Nanobody substitutions at a helical face of Gloeobacter Gsl1937

The nanobody covered a largely helical surface of the Gloeobacter protein Gsl1937, where aromatic and aliphatic side chains lay among acidic ones, together with a loop near the N terminus. All structures and binding effects described here were model predictions, and experiments might show otherwise.

Target sequence: MTDIPVSQSAIAEWMKAYIGDFLNVDAQQVDVQTDFERFGLDSAIVVSLISELEEWLELELSPALLFEYPTIDSMAEHLYHQKRQAALTQPVQP

Starting nanobody: QVQLQESGGGLVQAGGSLRLSCAASGNLSGVSRMGWYRQAPGKEREFVASISRFGNTKYADSVKGRFTISRDNAKNTVYLQMNSLKPEDTAVYYCAVEKYYIYDSGGLYTYWGQGTQVTVSS

Modelled complex:
């Protein structure tokens, strides 16, 4: 009864909010198909973004993922599948 | 669960200053923006100020130039410096924290503090 499906859209929305806060624009203005490189993220911001995703999703992640999945859209899809796979082996945690 | 502890309210004369604090604790993963709202008796709760993790601020027009929001990320604490207070600033001030959840269709939830009374006498 408490096994709620992982939401790919929630992951994308979080990343839009993070990037929007960084750029000081509304999250809705952040295009999920724009390469991360074009947002002007320095290495410290990239590390911070990945670190916050690791803590929030309870996954082990590498900053290299931004090169493998270079847009919010592609990253959210990847993280959704990774988190869904992890959830199938453990119950949902707070 | 996010717990919010507010402090710093009180009674002050018009033209005076107060500094509000709100310490957040618990599971803060997924937290986005922190901020302040206020509610006067018989009125709806209204936005006052918010701040992102990067220090980007937003203010209601009614408080611009008089209030300053700041954040200590290491302490997960947000502050509201209120200068040049006016009787119309009298309200209960609520700390607000926005947090994302991966298991909810909406994704975003707002946690509210208990409120702290600010009373500005003329």
């Amino acid at each position: 009864m408490t096994d709620i499906p992982v939401s790919q859209s929630a992951i994308a929305e979080w990343m839009k909010a993070y990037i929007g806060d960084f750029l000081n624009v509304d999250a809705q203005q952040v295009d999920v198909q724009t390469d991360f490189e074009r947002f002007g993220l320095d290495s410290a911001i990239v590390v911070s973004l990945i670190s916050e995703l690791e803590e929030w999703l309870e996954l082990e992640l590498s900053p290299a993922l931004l090169f493998e999945y270079p847009t919010i859209d592609s990253m959210a899809e990847h993280l959704y599948h990774q988190k869904r796979q992890a959830a199938l082996t453990q119950p949902v945690q707070p | 669960q996010v717990q919010l502890q507010e402090s710093g309210g009180g009674l002050v004369q018009a033209g005076g200053s107060l500094r509000l604090s709100c310490a957040a604790s618990g599971n803060l993963s997924g937290v986005s923006r922190m901020g302040w709202y206020r509610q006067a008796p018989g009125k709806e709760r209204e936005f006052v100020a918010s701040i992102s993790r990067f220090g980007n601020t937003k203010y209601a027009d009614s408080v611009k130039g008089r209030f300053t929001i700041s954040r200590d990320n290491a302490k997960n604490t947000v502050y509201l410096q209120m200068n040049s207070l006016k009787p119309e600033d009298t309200a209960v001030y609520y700390c607000a924290v926005e947090k994302y959840y991966i298991y909810d269709s909406g994704g975003l939830y707002t946690y509210w503090g208990q409120g702290t009374q600010v009373t500005v006498s003329s």

Residues were numbered sequentially along each chain, without an antibody numbering scheme. Every substitution was made in the binder, on the best design so far, called the parent. A variant was carried forward only where stated.

Trial 1. F54R was predicted to bind far more weakly. In CDR2, F54 had rested against target Y18, D21, F22 and I45, whereas the arginine variant could not be placed reliably. This mostly hydrophobic patch probably suited an aromatic ring better than a charged group.

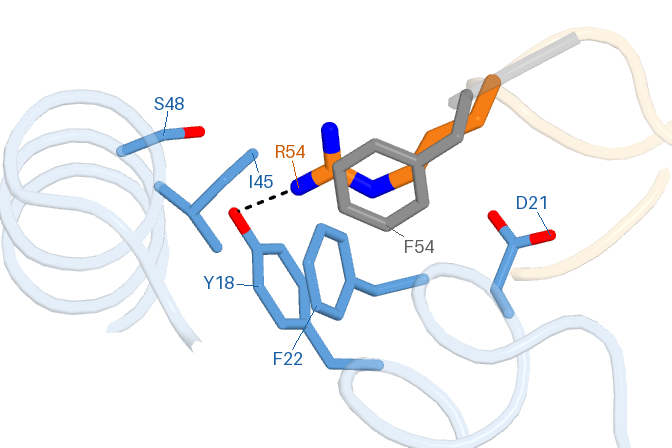
F54R beside target Y18, D21, F22 and I45, with the old side chain gray, the new one orange and target residues blue. The close-ups each come from a single predicted structure, whose polar contacts are dashed; the description keeps to bonds found in a majority of the models.

Trial 2. With S32G in CDR1, predicted affinity decreased. Serine had only grazed target A17 and D21, and glycine made no consistent contact, although binder R33 now packed against D21. Such small contact changes hardly explained the result; added loop flexibility may have contributed.

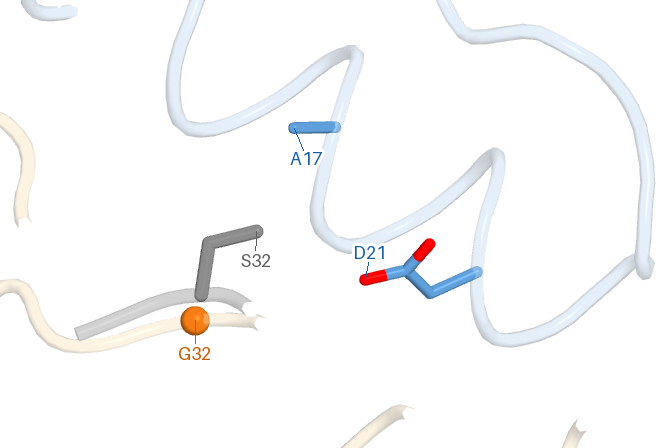
S32G with target A17 and D21.

Trial 3. S29G with Y101E was expected to be a stronger binder and became the parent. CDR1 residue 29 gave up packing against target E55 and W56, while CDR3 residue 101 stayed peripheral, near target A10. Binder S52 and N56 gained hydrogen bonds to target D21 as R33 lost its salt bridge there. These bonds may have helped, but neither substitution could be credited alone.

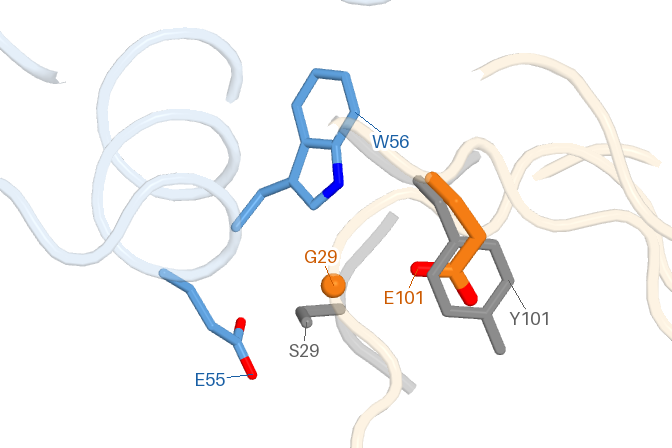
S29G and Y101E with target E55 and W56.

Trial 4. The predicted effect of G30H with R53M was strongly negative. In CDR1, histidine pressed on target W56, which glycine had only brushed. In CDR2, methionine kept the contact with target Y18 but not the salt bridge to target E52. The pose shifted, and although R33 regained its salt bridge, the S52 and N56 bonds to target D21 and the I102 backbone bond to target S7 were lost.

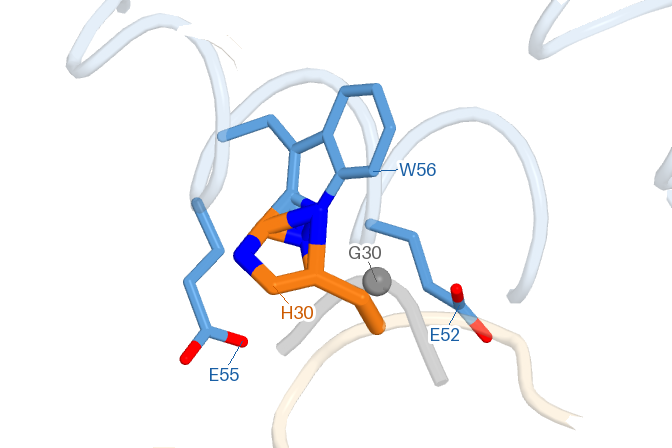
G30H with target E52, E55 and W56, the old binder overlaid on the new pose.

Trial 5. G30L with S105A was far inferior by the score. Leucine packed against target W14, E52 and W56, and CDR3 residue 105 lost a marginal contact with target S7. Binder Y100 lost both its packing and its backbone hydrogen bond with target W56, suggesting that bulk at position 30 competed for the tryptophan.

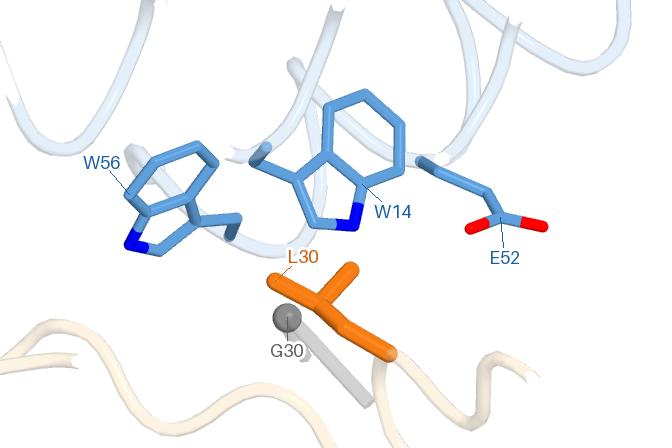
G30L with target W14, E52 and W56.

Trial 6. G30E with S52I was expected to be a much weaker binder. No dependable pose emerged. The pair put a charge near target W14 and W56 and removed the hydroxyl that had bonded to target D21; either could have been responsible.

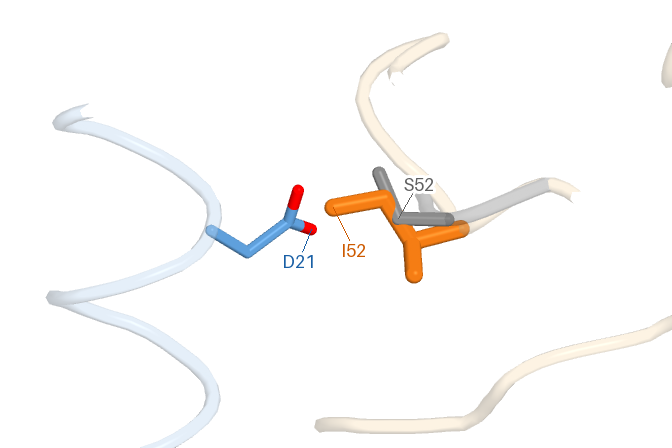
S52I with target D21, the variant overlaid on the parent's pose.

Trial 7. Predicted affinity decreased with S32K. Unlike the parent's serine, lysine reached target A17, and binder V31 gained a backbone hydrogen bond to target W14. However, Y100 lost its own contact with A17, so the long side chain may merely have displaced a useful neighbor.

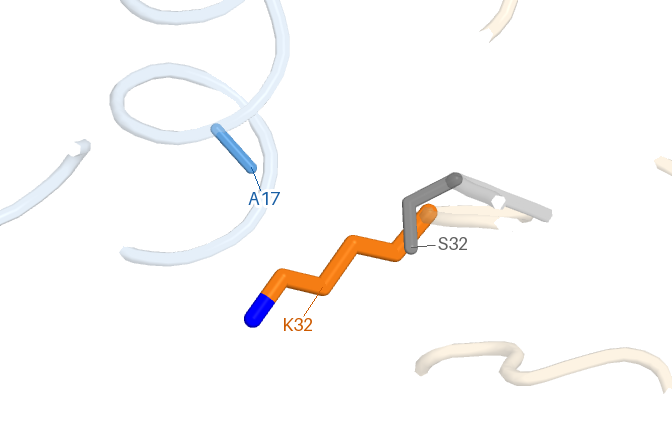
S32K with target A17.

Trial 8. R53V with G107M was predicted to bind far more weakly. Valine still met target Y18 but could not form the salt bridge to target E52, and CDR3 residue 107 lost its light touch on target A10. Binder V31, R33 and D104 all gained polar contacts, so the contacts did not readily account for so large a decline.

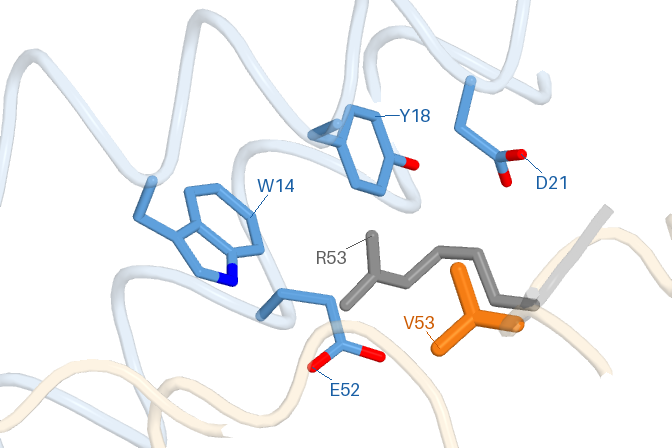
R53V with target W14, Y18, D21 and E52.

Trial 9. For S52Y with I102E, the predicted effect was strongly negative, and the pose became uncertain. In CDR3, I102 had nestled against target V6, W56 and L57, a nonpolar setting likely to penalize a carboxylate. Tyrosine may also have been too large to replace serine beside target D21.

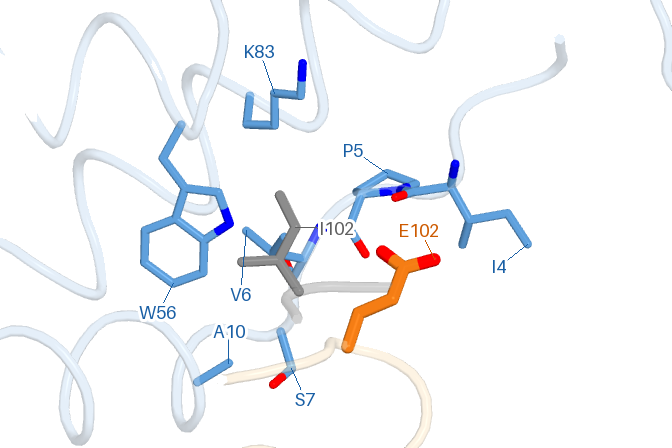
I102E with target V6, S7, W56 and K83.

Trial 10. G29L with R53N was far inferior by the score. Leucine packed against target E55, while residue 53 exchanged its contacts with target Y18 and E52 for a backbone hydrogen bond to target D21. F54 gained a similar bond, but Y100 lost its bond to target W56, possibly because the larger residue 29 disturbed that region.

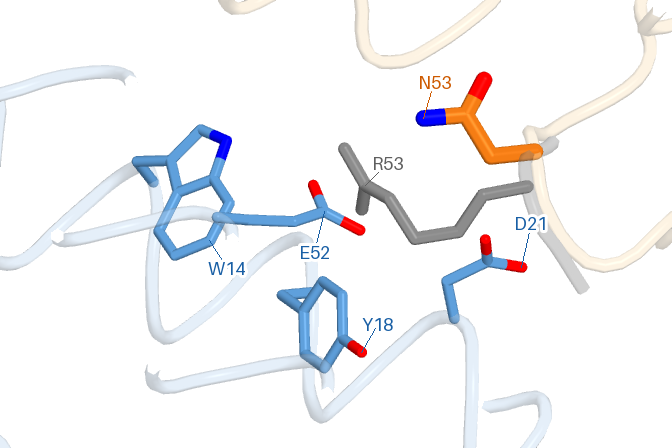
R53N with target W14, Y18, D21 and E52.

Trial 11. Predicted affinity decreased sharply for S52D with F54G. Aspartate placed a negative charge beside target D21, where serine had donated a hydrogen bond, and N56 also lost a bond there. Glycine left target Y18 and I45 uncontacted and scarcely reached F22. Repulsion and lost packing were both plausible causes.

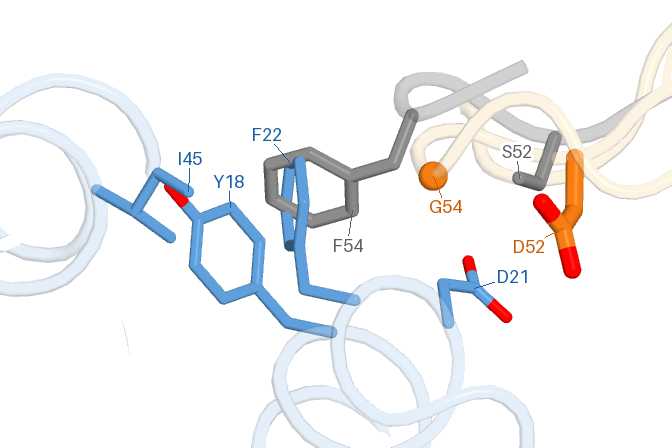
F54G and S52D with target Y18, D21, F22 and I45.

Trial 12. G29S with I102L was expected to be a weaker binder. Serine again packed against target W56, and leucine added target I11 to the contacts that isoleucine had made. At target D21, the R33 salt bridge replaced hydrogen bonds from S52 and N56.

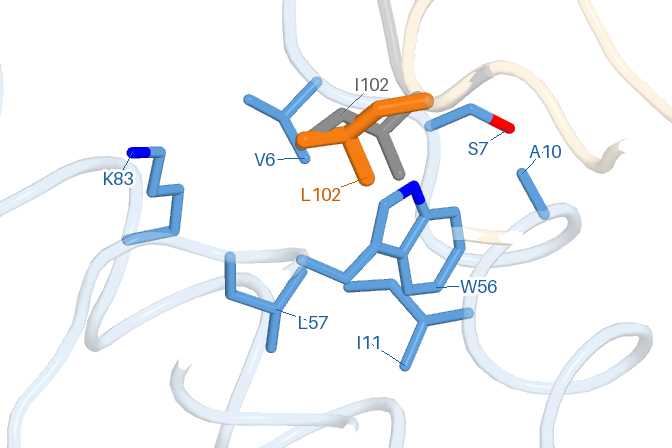
I102L with target V6, I11, W56 and L57.

Trial 13. I102L alone was predicted to bind more tightly and became the parent. Leucine kept the backbone bond to target S7 and reached target I11 and K83 as well as V6, W56 and L57, probably filling this hydrophobic site better. The exchange at target D21 seen in trial 12 recurred, and Y100 lost its bond to target W56. Comparing the two trials implicated G29S in the earlier decline.

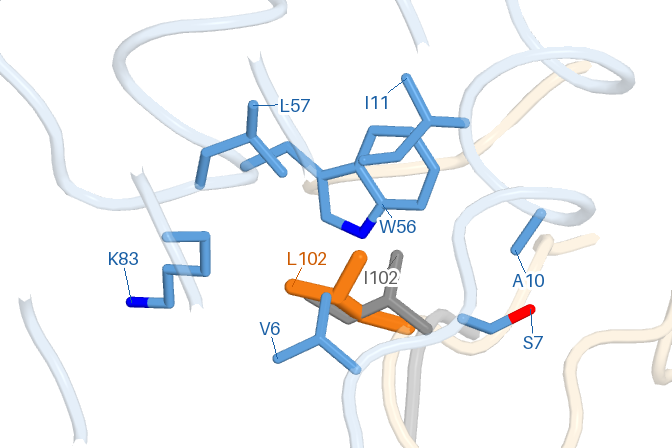
I102L with target V6, I11, W56, L57 and K83.

Trial 14. The predicted effect of S52D with F54H was strongly negative. Aspartate again sat close to the like charge of target D21. The smaller, more polar histidine retained target Y18, D21 and F22 but fell short of I45, so either substitution may have contributed.

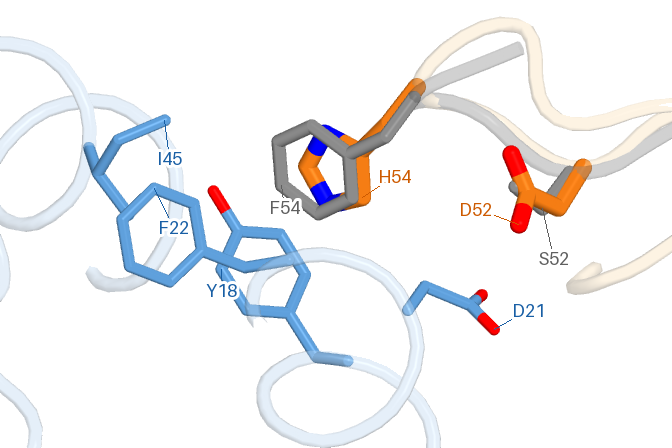
F54H and S52D with target Y18, D21, F22 and I45.

Trial 15. S32V with R53G was superior by the score and became the parent. Valine lightly touched target W14 and A17. Salt bridges from binder R53 to target E52 and from binder R33 to target D21 disappeared, but the G53 and F54 backbones and the S52 and N56 side chains now hydrogen-bonded to D21. Glycine may have let CDR2 close around the aspartate, although neither substitution was tried alone.

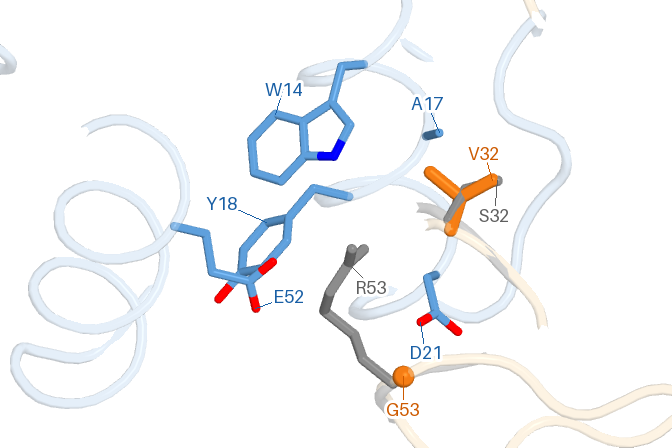
R53G and S32V with target W14, A17, Y18, D21 and E52.

Trial 16. S52I with L102Y was expected to be a much weaker binder. Isoleucine could only pack against target D21, and bonds to that residue from G53, F54 and N56 vanished too, with the R33 salt bridge returning instead. Tyrosine kept the backbone bond to target S7 but traded target I11 for K83, perhaps fitting less deeply.

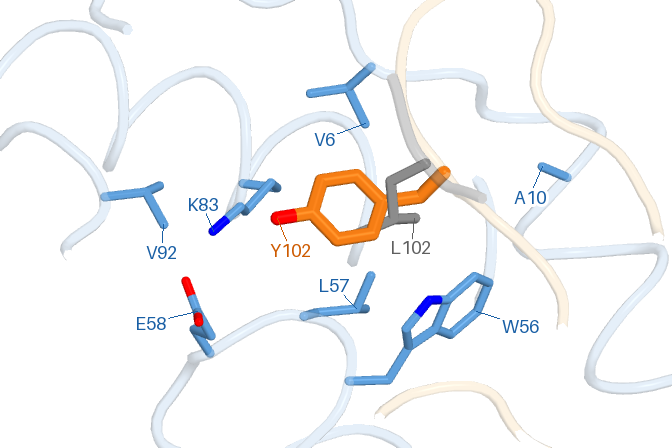
L102Y with target V6, W56, L57 and K83.

Trial 17. For V31T with G106A, predicted affinity decreased. CDR1 residue 31 still just touched target W14, CDR3 residue 106 lost faint contacts with target S7 and A10, and G29 gained a backbone bond to target W56. These changes offered no clear explanation.

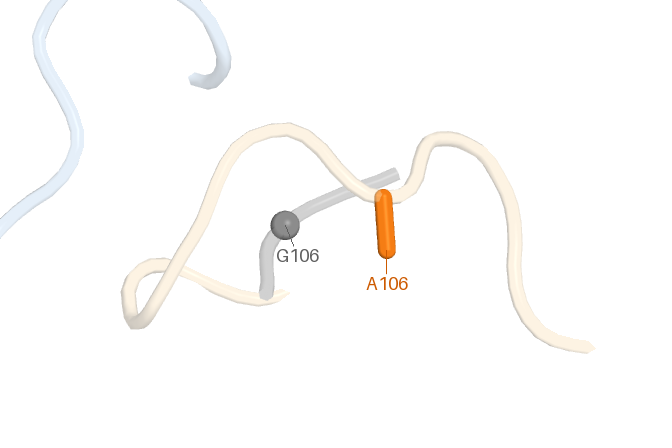
G106A, with the old binder overlaid on the new pose and no target residue near enough to draw.

Trial 18. Y100F left predicted affinity essentially unchanged, and the parent was retained. Phenylalanine preserved the CDR3 packing against target E13, W14 and W56 and the backbone bond to W56, and added target A17. The tyrosine hydroxyl therefore seemed dispensable.

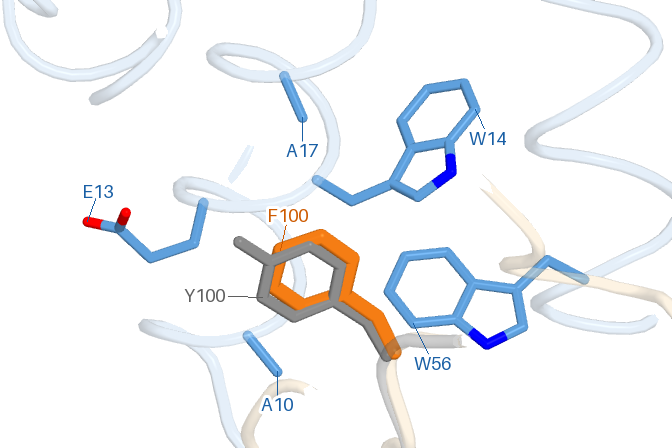
Y100F with target E13, W14, A17 and W56.

Trial 19. G30W with S52I was predicted to bind far more weakly, and no credible pose was found. Tryptophan probably had little room near target W14 and W56, while isoleucine could not replace the serine's hydrogen bond to target D21.

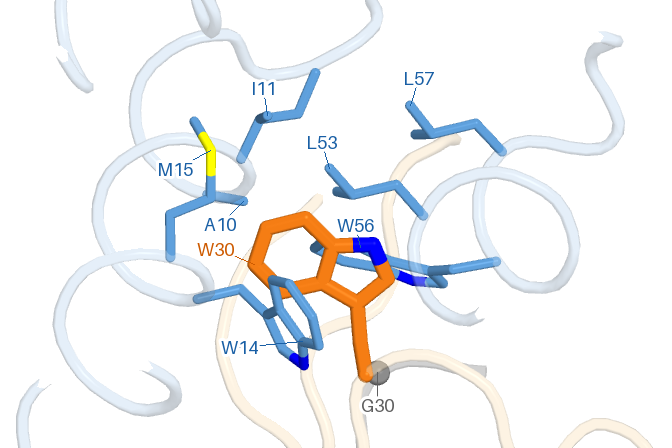
G30W with target I11, W14, W56 and L57, the variant overlaid on the parent's pose.

The best design was that of trial 15, carrying S29G, S32V, R53G, Y101E and I102L. It was far superior to the starting nanobody by the score, and its interface was modelled with confidence.

Final nanobody: QVQLQESGGGLVQAGGSLRLSCAASGNLGGVVRMGWYRQAPGKEREFVASISGFGNTKYADSVKGRFTISRDNAKNTVYLQMNSLKPEDTAVYYCAVEKYELYDSGGLYTYWGQGTQVTVSS

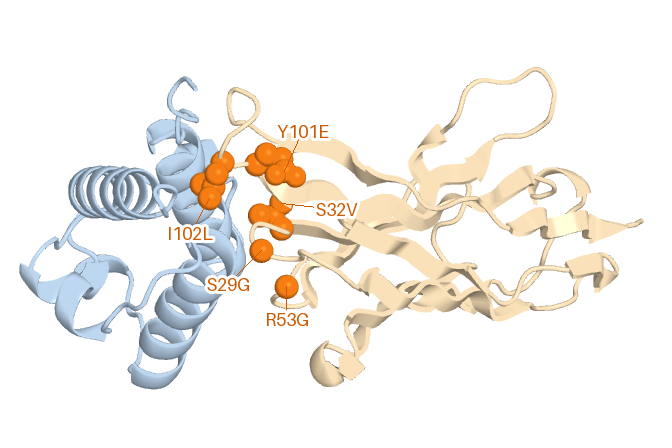
The final complex, with the target pale blue, the binder pale orange and side chains differing from the start as orange spheres.

The predictions favored a CDR2 that surrounded target D21 with hydrogen bonds from S52, N56 and the backbones of G53 and F54, while the F54 ring covered target Y18, F22 and I45. In CDR3, they favored an aromatic ring at position 100 against target E13, W14 and W56, and leucine at 102 against target I11, W56 and L57, with its backbone bonded to target S7. Binder Y103, never varied, covered target I4 and V6. The starting salt bridges were not required, and glycine was favored at binder positions 29 and 30.

The predictions disfavored arginine at binder position 54 and glycine or lysine at 32. Every variant with a side chain at 30, a bulky or acidic residue at 52, a smaller residue at 54, or glutamate or tyrosine at 102 also fared much worse, although each carried two substitutions, which left the individual effects uncertain.